Biochemist: What surface does the binder cover on our target, a DUF192 domain-containing protein from a Candidatus Woesearchaeota archaeon?

Structural biologist: A patch made mostly of loops, with a little strand, where aromatic side chains lie near lysines. Every structure and every effect on binding discussed here is computed rather than measured.

Biochemist: The target sequence, possibly one domain of the protein, is MEAGLINLTQNKAIAHDFKACKSLISKARGLMFSKKRNLIFIFDKEKKISLHMLFVFFPVWAVYLDKGKKAIYKKKLYPFISCIRPEHKAKYILELVKNPAINEGDKISWQKQKLL

The 67-residue minibinder starts as NLSEEERKEIVAMLLEPFDNGIKETEERIEELEARIGSLSEEEKEDLRINKVVLKIHYYLRDIVKKQ

A model of the two together, with the target as the first chain:
């Protein structure tokens, strides 16, 4: 019954709780002025996505997933100074507050999602 | 026009994320410095970056505090 993020390739749980960002507003805000929480950004199609850390006060691990939910890029982002330039296409982006057990190529899964 | 009381409340609300971020960053620095002789190259980079991030937190907090 419990919702969560799972690494199918490694058969490991990544995170127990997360919120989904589907709307333009929730994606624009992200983790700005937020408490620590895990987010999944959901886009309507694969596209090149940039990320910023302005007004995010804790480190975040960003993981870009393609349309098949395969991890293609992972980077640790630090408050204020880090960003990701739009070099990789993604349909989903994980923003996680703990270093995830995810390697490039790993297949990720989740079920229950609560919208932010 | 804000009252003095309203101004103090707003400043306090804005300072809280900086205080929390400072605490988070200091804890990470302490963790790394406790093992300074055995840090990986990635951990050495992590330590250097966290020290920069800490300075940025204090700098911005000081600006907010002067409001």
């Amino acid at each position: 019954m419990e919702a969560g993020l799972i690494n199918l390739t490694q058969n490991k749980a990544i995170a127990h709780d997360f919120k989904a960002c589907k709307s333009l507003i929730s994606k624009a805000r992200g983790l700005m002025f937020s408490k620590k929480r895990n987010l999944i950004f959901i886009f309507d199609k694969e596209k090149k996505i940039s990320l910023h850390m302005l007004f995010v006060f804790f480190p975040v691990w960003a993981v870009y997933l393609d349309k098949g939910k395969k991890a293609i890029y992972k980077k640790k982002l630090y408050p204020f100074i880090s960003c990701i330039r739009p070099e990789h296409k993604a349909k989903y982006i994980l923003e996680l507050v703990k270093n995830p057990a995810i390697n490039e190529g790993d297949k990720i899964s989740w079920q229950k999602q609560k919208l932010l | 026009n804000l009252s003095e009381e309203e101004r103090k409340e707003i400043v306090a609300m804005l300072l809280e994320p900086f205080d929390n971020g400072i605490k988070e960053t200091e804890e990470r620095i302490e963790e790394l410095e406790a093992r300074i002789g055995s840090l990986s190259e990635e951990e050495k980079e992590d330590l250097r970056i966290n020290k920069v991030v800490l300075k940025i937190h204090y700098y911005l907090r000081d600006i907010v505090k002067k409001q």

Each candidate carries swaps in the binder and is compared with the running best, initially this sequence. What about isoleucine 56 to valine, in helix 2?

Structural biologist: The starting design has no reliable placement on the target, so Ile56 has no contacts to describe. The swap is computed to be favorable, and this becomes the running best. Val56 rests against target Phe80. Perhaps the shorter branch lets the helix settle there, though there is no earlier pose to compare.

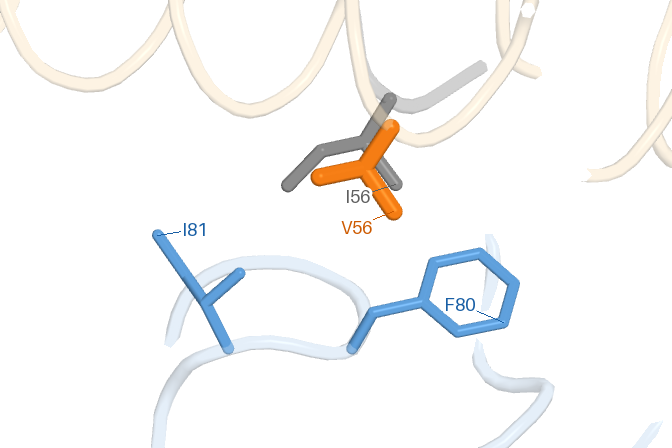
Isoleucine 56 to valine near target Phe80 and Ile81, with the old side chain gray, the new one orange and target residues blue. In every panel, a dashed line is a polar contact in that particular model; the discussion ignores those that don't recur across predictions.

Biochemist: And proline 17 to lysine, in helix 1?

Structural biologist: Pro17 lies against target Phe57. This candidate scores below the running best and is dropped. Its position on the target becomes uncertain, so the contacts offer no explanation.

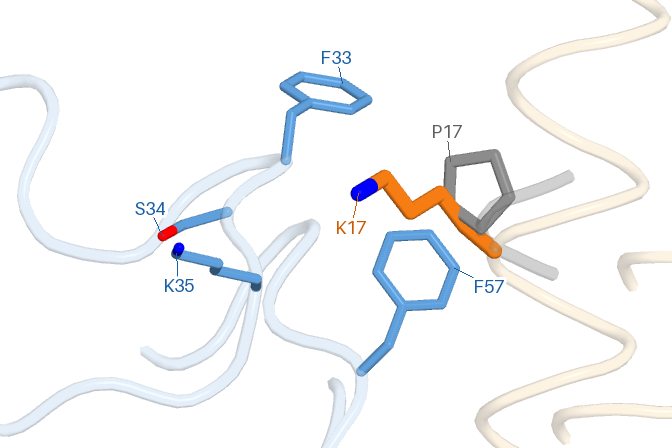
Proline 17 to lysine, with target Phe33, Ser34, Lys35 and Phe57.

Biochemist: What does phenylalanine 18 to leucine do?

Structural biologist: Phe18, on helix 1, touches both target Phe57 and Phe80. The swap is predicted to be strongly deleterious and is rejected. No dependable pose remains. Leucine is hydrophobic too, but probably lacks the reach and flat face to engage both rings.

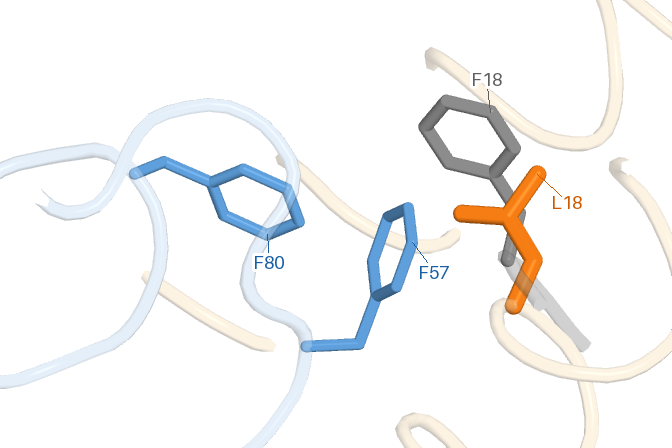
Phenylalanine 18 to leucine, with target Phe57 and Phe80.

Biochemist: Suppose we combine leucine 14 to arginine, glutamate 24 to phenylalanine and valine 53 to isoleucine.

Structural biologist: Leu14 grazes target Phe33, Glu24 forms a salt bridge with target Lys36, and Val53 sits against target Pro79 and Ile81. The combination scores far below the running best and is discarded. The binder has no clear placement. Phenylalanine cannot make that salt bridge, but any of the three swaps could be responsible.

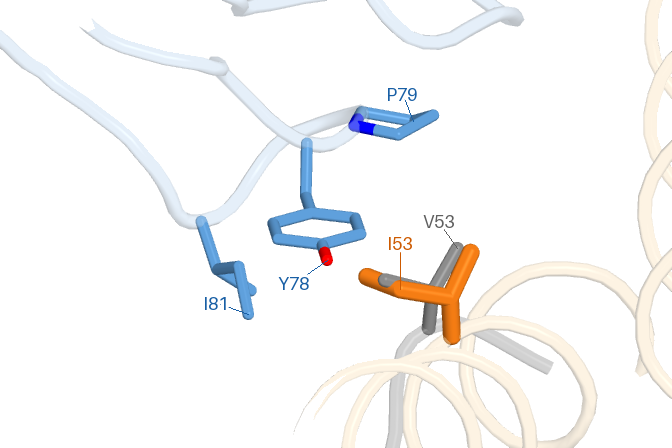
Valine 53 to isoleucine, with target Tyr78, Pro79 and Ile81.

Biochemist: How about aspartate 46 to tyrosine, isoleucine 49 to glutamate and valine 56 to threonine?

Structural biologist: All are on helix 2. Asp46 pairs with the charge of target Lys76, and both hydrogen-bonds to and leans on target Tyr78. Ile49 also touches that tyrosine, and Val56 meets target Phe80. The set is computed to be highly unfavorable, so we leave it. The pose is unresolved, plausibly because a charge pair disappears while two nonpolar contacts turn polar.

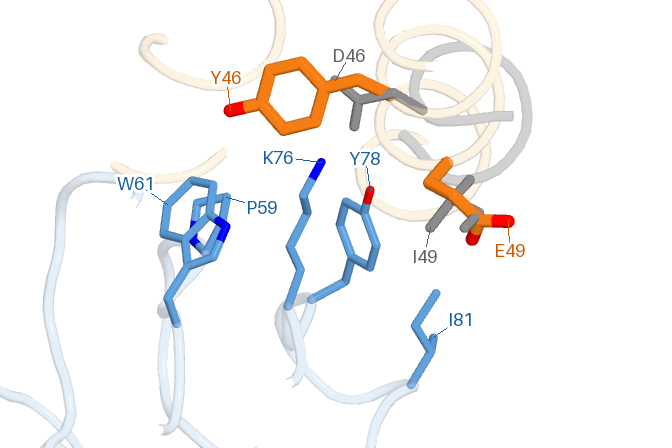
Aspartate 46 to tyrosine and isoleucine 49 to glutamate, with target Pro59, Trp61, Lys76, Tyr78 and Ile81.

Biochemist: Take phenylalanine 18 to tryptophan, glutamate 24 to tryptophan and aspartate 46 to valine.

Structural biologist: Phe18 spans target Phe57 and Phe80, while the two acids pair with target Lys36 and Lys76, and Asp46 also engages target Tyr78. These swaps are predicted to destabilize the complex greatly and are not kept. No trustworthy pose emerges. Removing both acids may matter, as may the bulkier ring at 18.

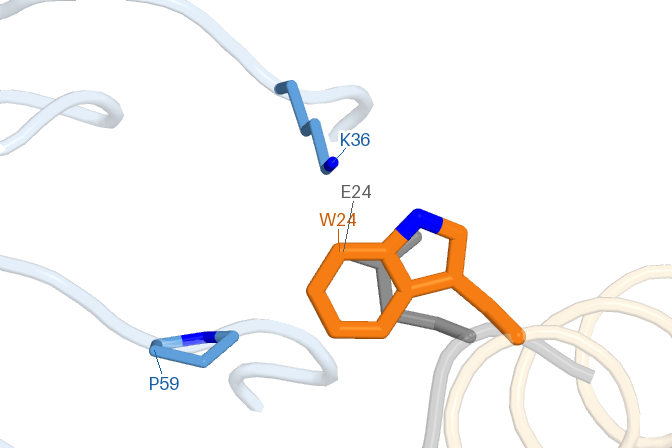
Glutamate 24 to tryptophan, laid onto the earlier design's pose, with target Lys36 and Pro59.

Biochemist: What happens with glycine 21 to tryptophan?

Structural biologist: Gly21, in helix 1, just brushes target Phe57. The candidate scores far below the running best and is set aside. The binder loses its defined position, and my inference is that the helix passes too close to the target to fit so large a side chain.

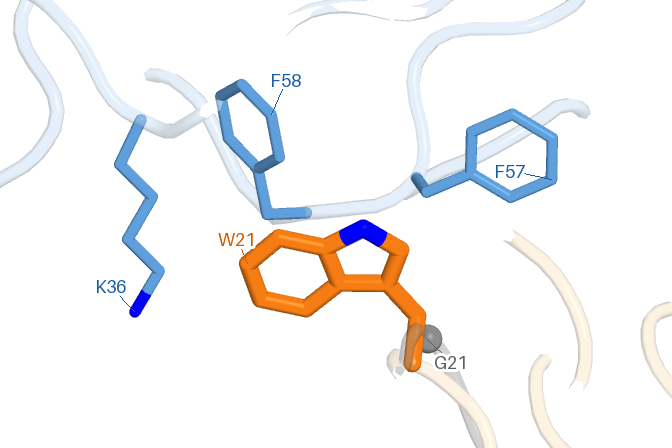
Glycine 21 to tryptophan, with target Lys36, Phe57 and Phe58.

Biochemist: And leucine 14 to proline, phenylalanine 18 to leucine and histidine 57 to asparagine?

Structural biologist: Leu14 lightly touches target Phe33, Phe18 meets target Phe57 and Phe80, and the binder's His57 lies against target Pro79 and Phe80. The trio is predicted to be severely deleterious and goes no further. Its placement is unreliable. Leu18 was already costly alone, and a proline may also distort helix 1.

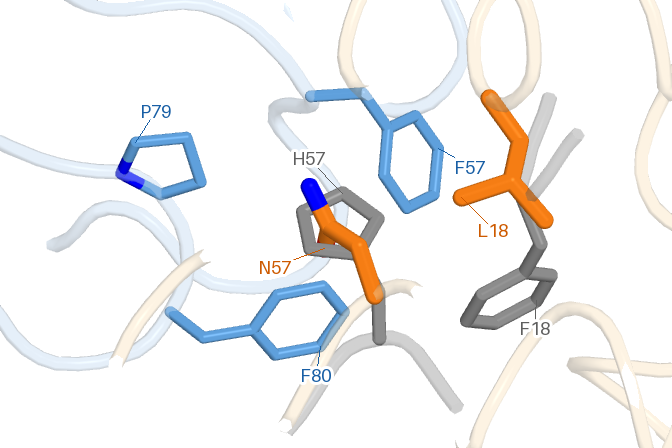
Histidine 57 to asparagine and phenylalanine 18 to leucine, with target Phe57, Pro79 and Phe80.

Biochemist: What about histidine 57 to leucine?

Structural biologist: That histidine, on helix 2, contacts target Pro79 and Phe80. The swap is predicted to stabilize the complex substantially, giving a new running best. Leu57 keeps only the Phe80 contact. Meanwhile the binder's Val53 gains target Tyr78, and Val56 loses target Phe80. Leucine probably suits this greasy spot because, unlike histidine, it has no polar atoms to strip of water, and the helix seems to shift with it.

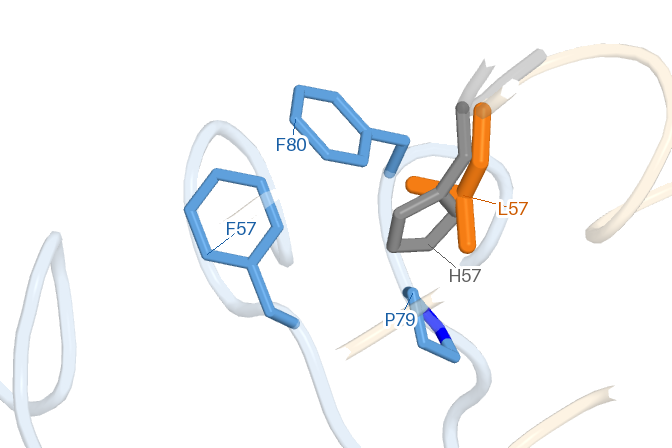
Histidine 57 to leucine, with target Phe57, Pro79 and Phe80.

Biochemist: Consider glutamate 24 to aspartate, aspartate 46 to isoleucine and isoleucine 49 to valine.

Structural biologist: Glu24 pairs with target Lys36, Asp46 engages target Lys76 and Tyr78, and Ile49 lies along that tyrosine. This candidate is computed to be very unfavorable and is dropped. It has no settled pose. I suspect the loss of Asp46's salt bridge and hydrogen bond, though that swap is not isolated.

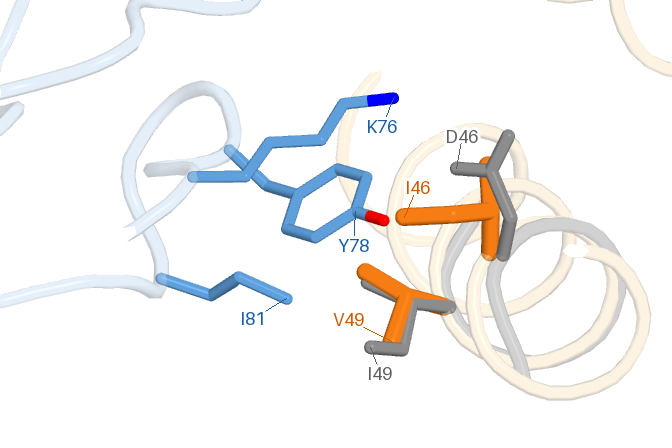
Aspartate 46 to isoleucine and isoleucine 49 to valine, laid onto the earlier design's pose, with target Lys76, Tyr78 and Ile81.

Biochemist: How does asparagine 50 to histidine fare?

Structural biologist: Asn50, in helix 2, only skims target Tyr78. The swap scores below the running best, so asparagine stays. His50 actually makes fuller contact with the tyrosine, so the contacts don't explain the result. Burying a larger polar group may cost more than it returns.

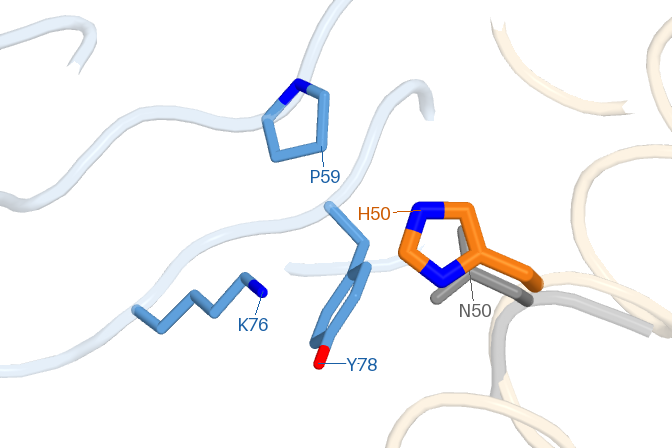
Asparagine 50 to histidine, with target Pro59, Lys76 and Tyr78.

Biochemist: And phenylalanine 18 to methionine?

Structural biologist: Phe18 still bridges target Phe57 and Phe80. Methionine is predicted to destabilize the complex markedly and is not adopted. It reaches Phe57 but misses Phe80, although the binder's Glu24 nestles closer against target Lys36. Taken with the leucine result, this suggests the position needs a ring spanning both partners.

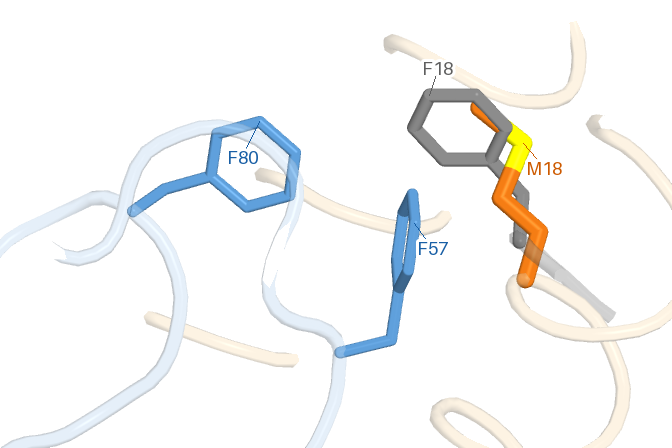
Phenylalanine 18 to methionine, with target Phe57 and Phe80.

Biochemist: What of isoleucine 49 to glutamine, asparagine 50 to histidine and leucine 57 to glutamate?

Structural biologist: Ile49 rests on target Tyr78, Asn50 grazes it, and Leu57 covers target Phe80. Together the swaps score far below the running best and are rejected. Gln49 and His50 both meet the tyrosine, and Glu57 meets Phe80. The binder's Val52 gains target Ile81 and Val56 regains target Phe80, while Val53 loses target Tyr78. Contacts persist, but polar and charged groups probably make poor partners for these rings.

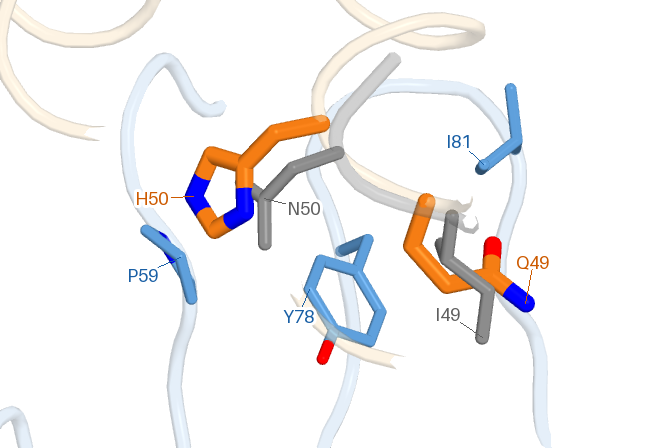
Isoleucine 49 to glutamine and asparagine 50 to histidine, with target Pro59, Tyr78 and Ile81.

Biochemist: Try glutamate 24 to aspartate, isoleucine 49 to tryptophan and leucine 57 to alanine.

Structural biologist: The original residues touch target Lys36, Tyr78 and Phe80, respectively. The set is predicted to be strongly deleterious, and the running best stands. Asp24 keeps the salt bridge and Trp49 reaches target Tyr78 and Ile81, but Ala57 hardly meets target Phe80. The binder's Val52 and Val56 pick up target Ile81 and Phe80. Those gains may not make up for losing leucine's bulk, or the tryptophan may fit awkwardly.

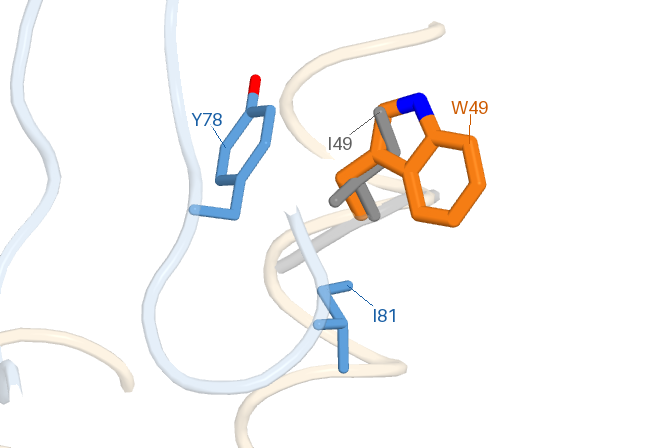
Isoleucine 49 to tryptophan, with target Tyr78 and Ile81.

Biochemist: Then proline 17 to isoleucine, glutamate 24 to tryptophan and leucine 57 to valine?

Structural biologist: Pro17 now touches target Phe33 as well as Phe57, Glu24 pairs with target Lys36, and Leu57 sits on target Phe80. The candidate is computed to be highly unfavorable and is discarded. No credible pose survives. Losing the acid and shortening the side chain at 57 are both possible causes.

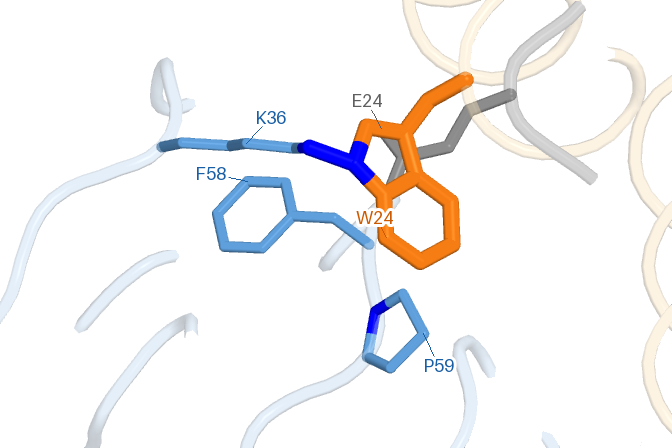
Glutamate 24 to tryptophan, with target Lys36, Phe58 and Pro59.

Biochemist: What about proline 17 to lysine, glutamate 24 to aspartate and tyrosine 58 to lysine?

Structural biologist: Pro17 contacts target Phe33 and Phe57, Glu24 bridges to target Lys36, and Tyr58, in helix 2, has no lasting target contact. The combination is predicted to be beneficial and becomes the running best. Lys17 touches both rings, presumably with its hydrocarbon stem, Asp24 retains the salt bridge, and Lys58 stays clear of the target. Such similar contacts don't explain the gain, and no single swap can take credit. Lys17 alone was unfavorable before Leu57 arrived, so its effect may depend on context.

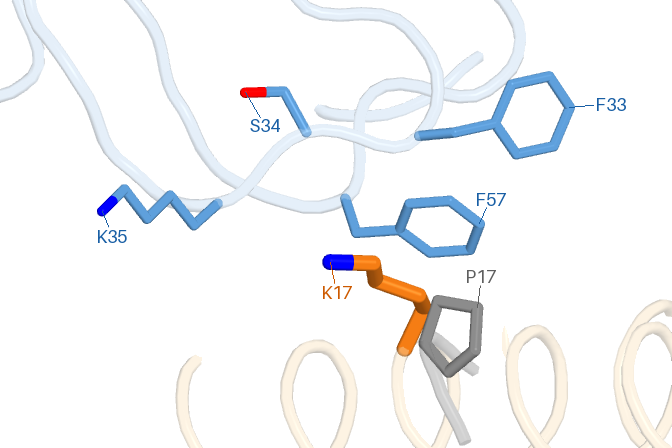
Proline 17 to lysine, with target Phe33, Ser34, Lys35 and Phe57.

Biochemist: And methionine 13 to phenylalanine, glycine 21 to alanine and asparagine 50 to histidine?

Structural biologist: These positions make only glancing contact with target Phe33, Phe57 and Tyr78, respectively. The candidate scores far below the running best and is not retained. Each new side chain presses more fully on its partner, but Lys17 loses target Phe33. The binder's Arg28 also leaves the like-charged target Lys76, which ought to help. The added bulk may displace helix 1, and His50 was already unfavorable alone.

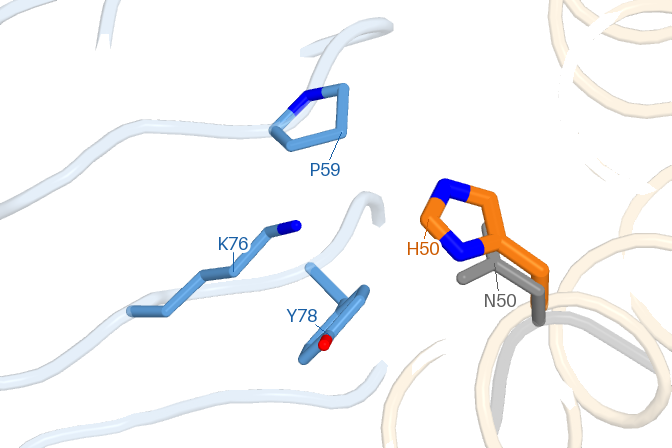
Asparagine 50 to histidine, with target Pro59, Lys76 and Tyr78.

Biochemist: What does glutamate 30 to alanine do?

Structural biologist: Glu30, on helix 1, makes no persistent contact with the target. The swap is predicted to be neutral, and the running best is unchanged. Ala30 makes none either, which probably explains why it matters so little.

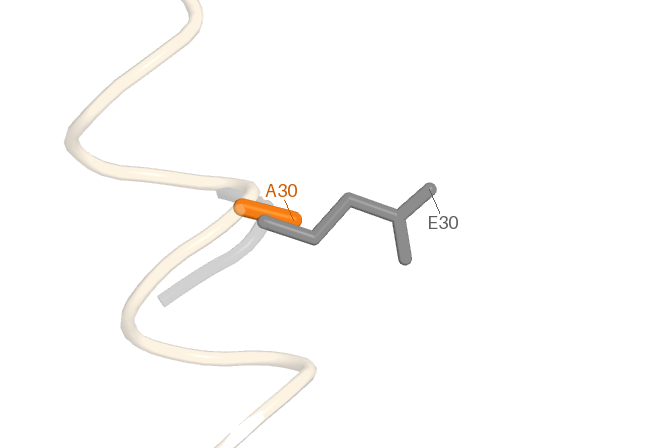
Glutamate 30 to alanine, with no target residue close enough to be drawn.

Biochemist: Which design is best overall?

Structural biologist: The one carrying Lys17, Asp24, Val56, Leu57 and Lys58. It scores far above the start, and its interface is predicted with confidence. Its sequence is NLSEEERKEIVAMLLEKFDNGIKDTEERIEELEARIGSLSEEEKEDLRINKVVLKVLKYLRDIVKKQ

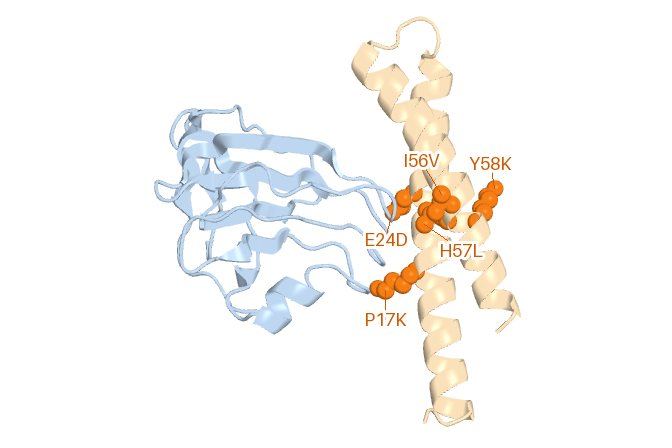
The whole final complex, with the target pale blue, the binder pale orange and side chains that differ from the start as orange spheres.

Biochemist: So what does this target want from a binder?

Structural biologist: The predictions favor nonpolar cover for its aromatic loops, with acids facing its lysines. On helix 1, Phe18 spans target Phe57 and Phe80, Leu14 meets target Phe33, and Lys17 lies across target Phe33 and Phe57. On helix 2, aliphatic side chains do the work: Leu57 and Leu60 on target Phe80, Ile49 on target Tyr78, Val56 on target Ile81, and Val53 against target Tyr78, Pro79 and Ile81.

Asp46 engages target Lys76 and Tyr78, and either aspartate or glutamate at 24 pairs with target Lys36, though the evidence for needing these acids comes only from combined swaps. Arg28 remains near target Lys76, a possible repulsion.

The predictions argue against giving up the ring at 18, adding bulk at 21 or putting histidine at 50, and, less certainly, against polar or small side chains at 57. Extra contact alone does not make a candidate score higher.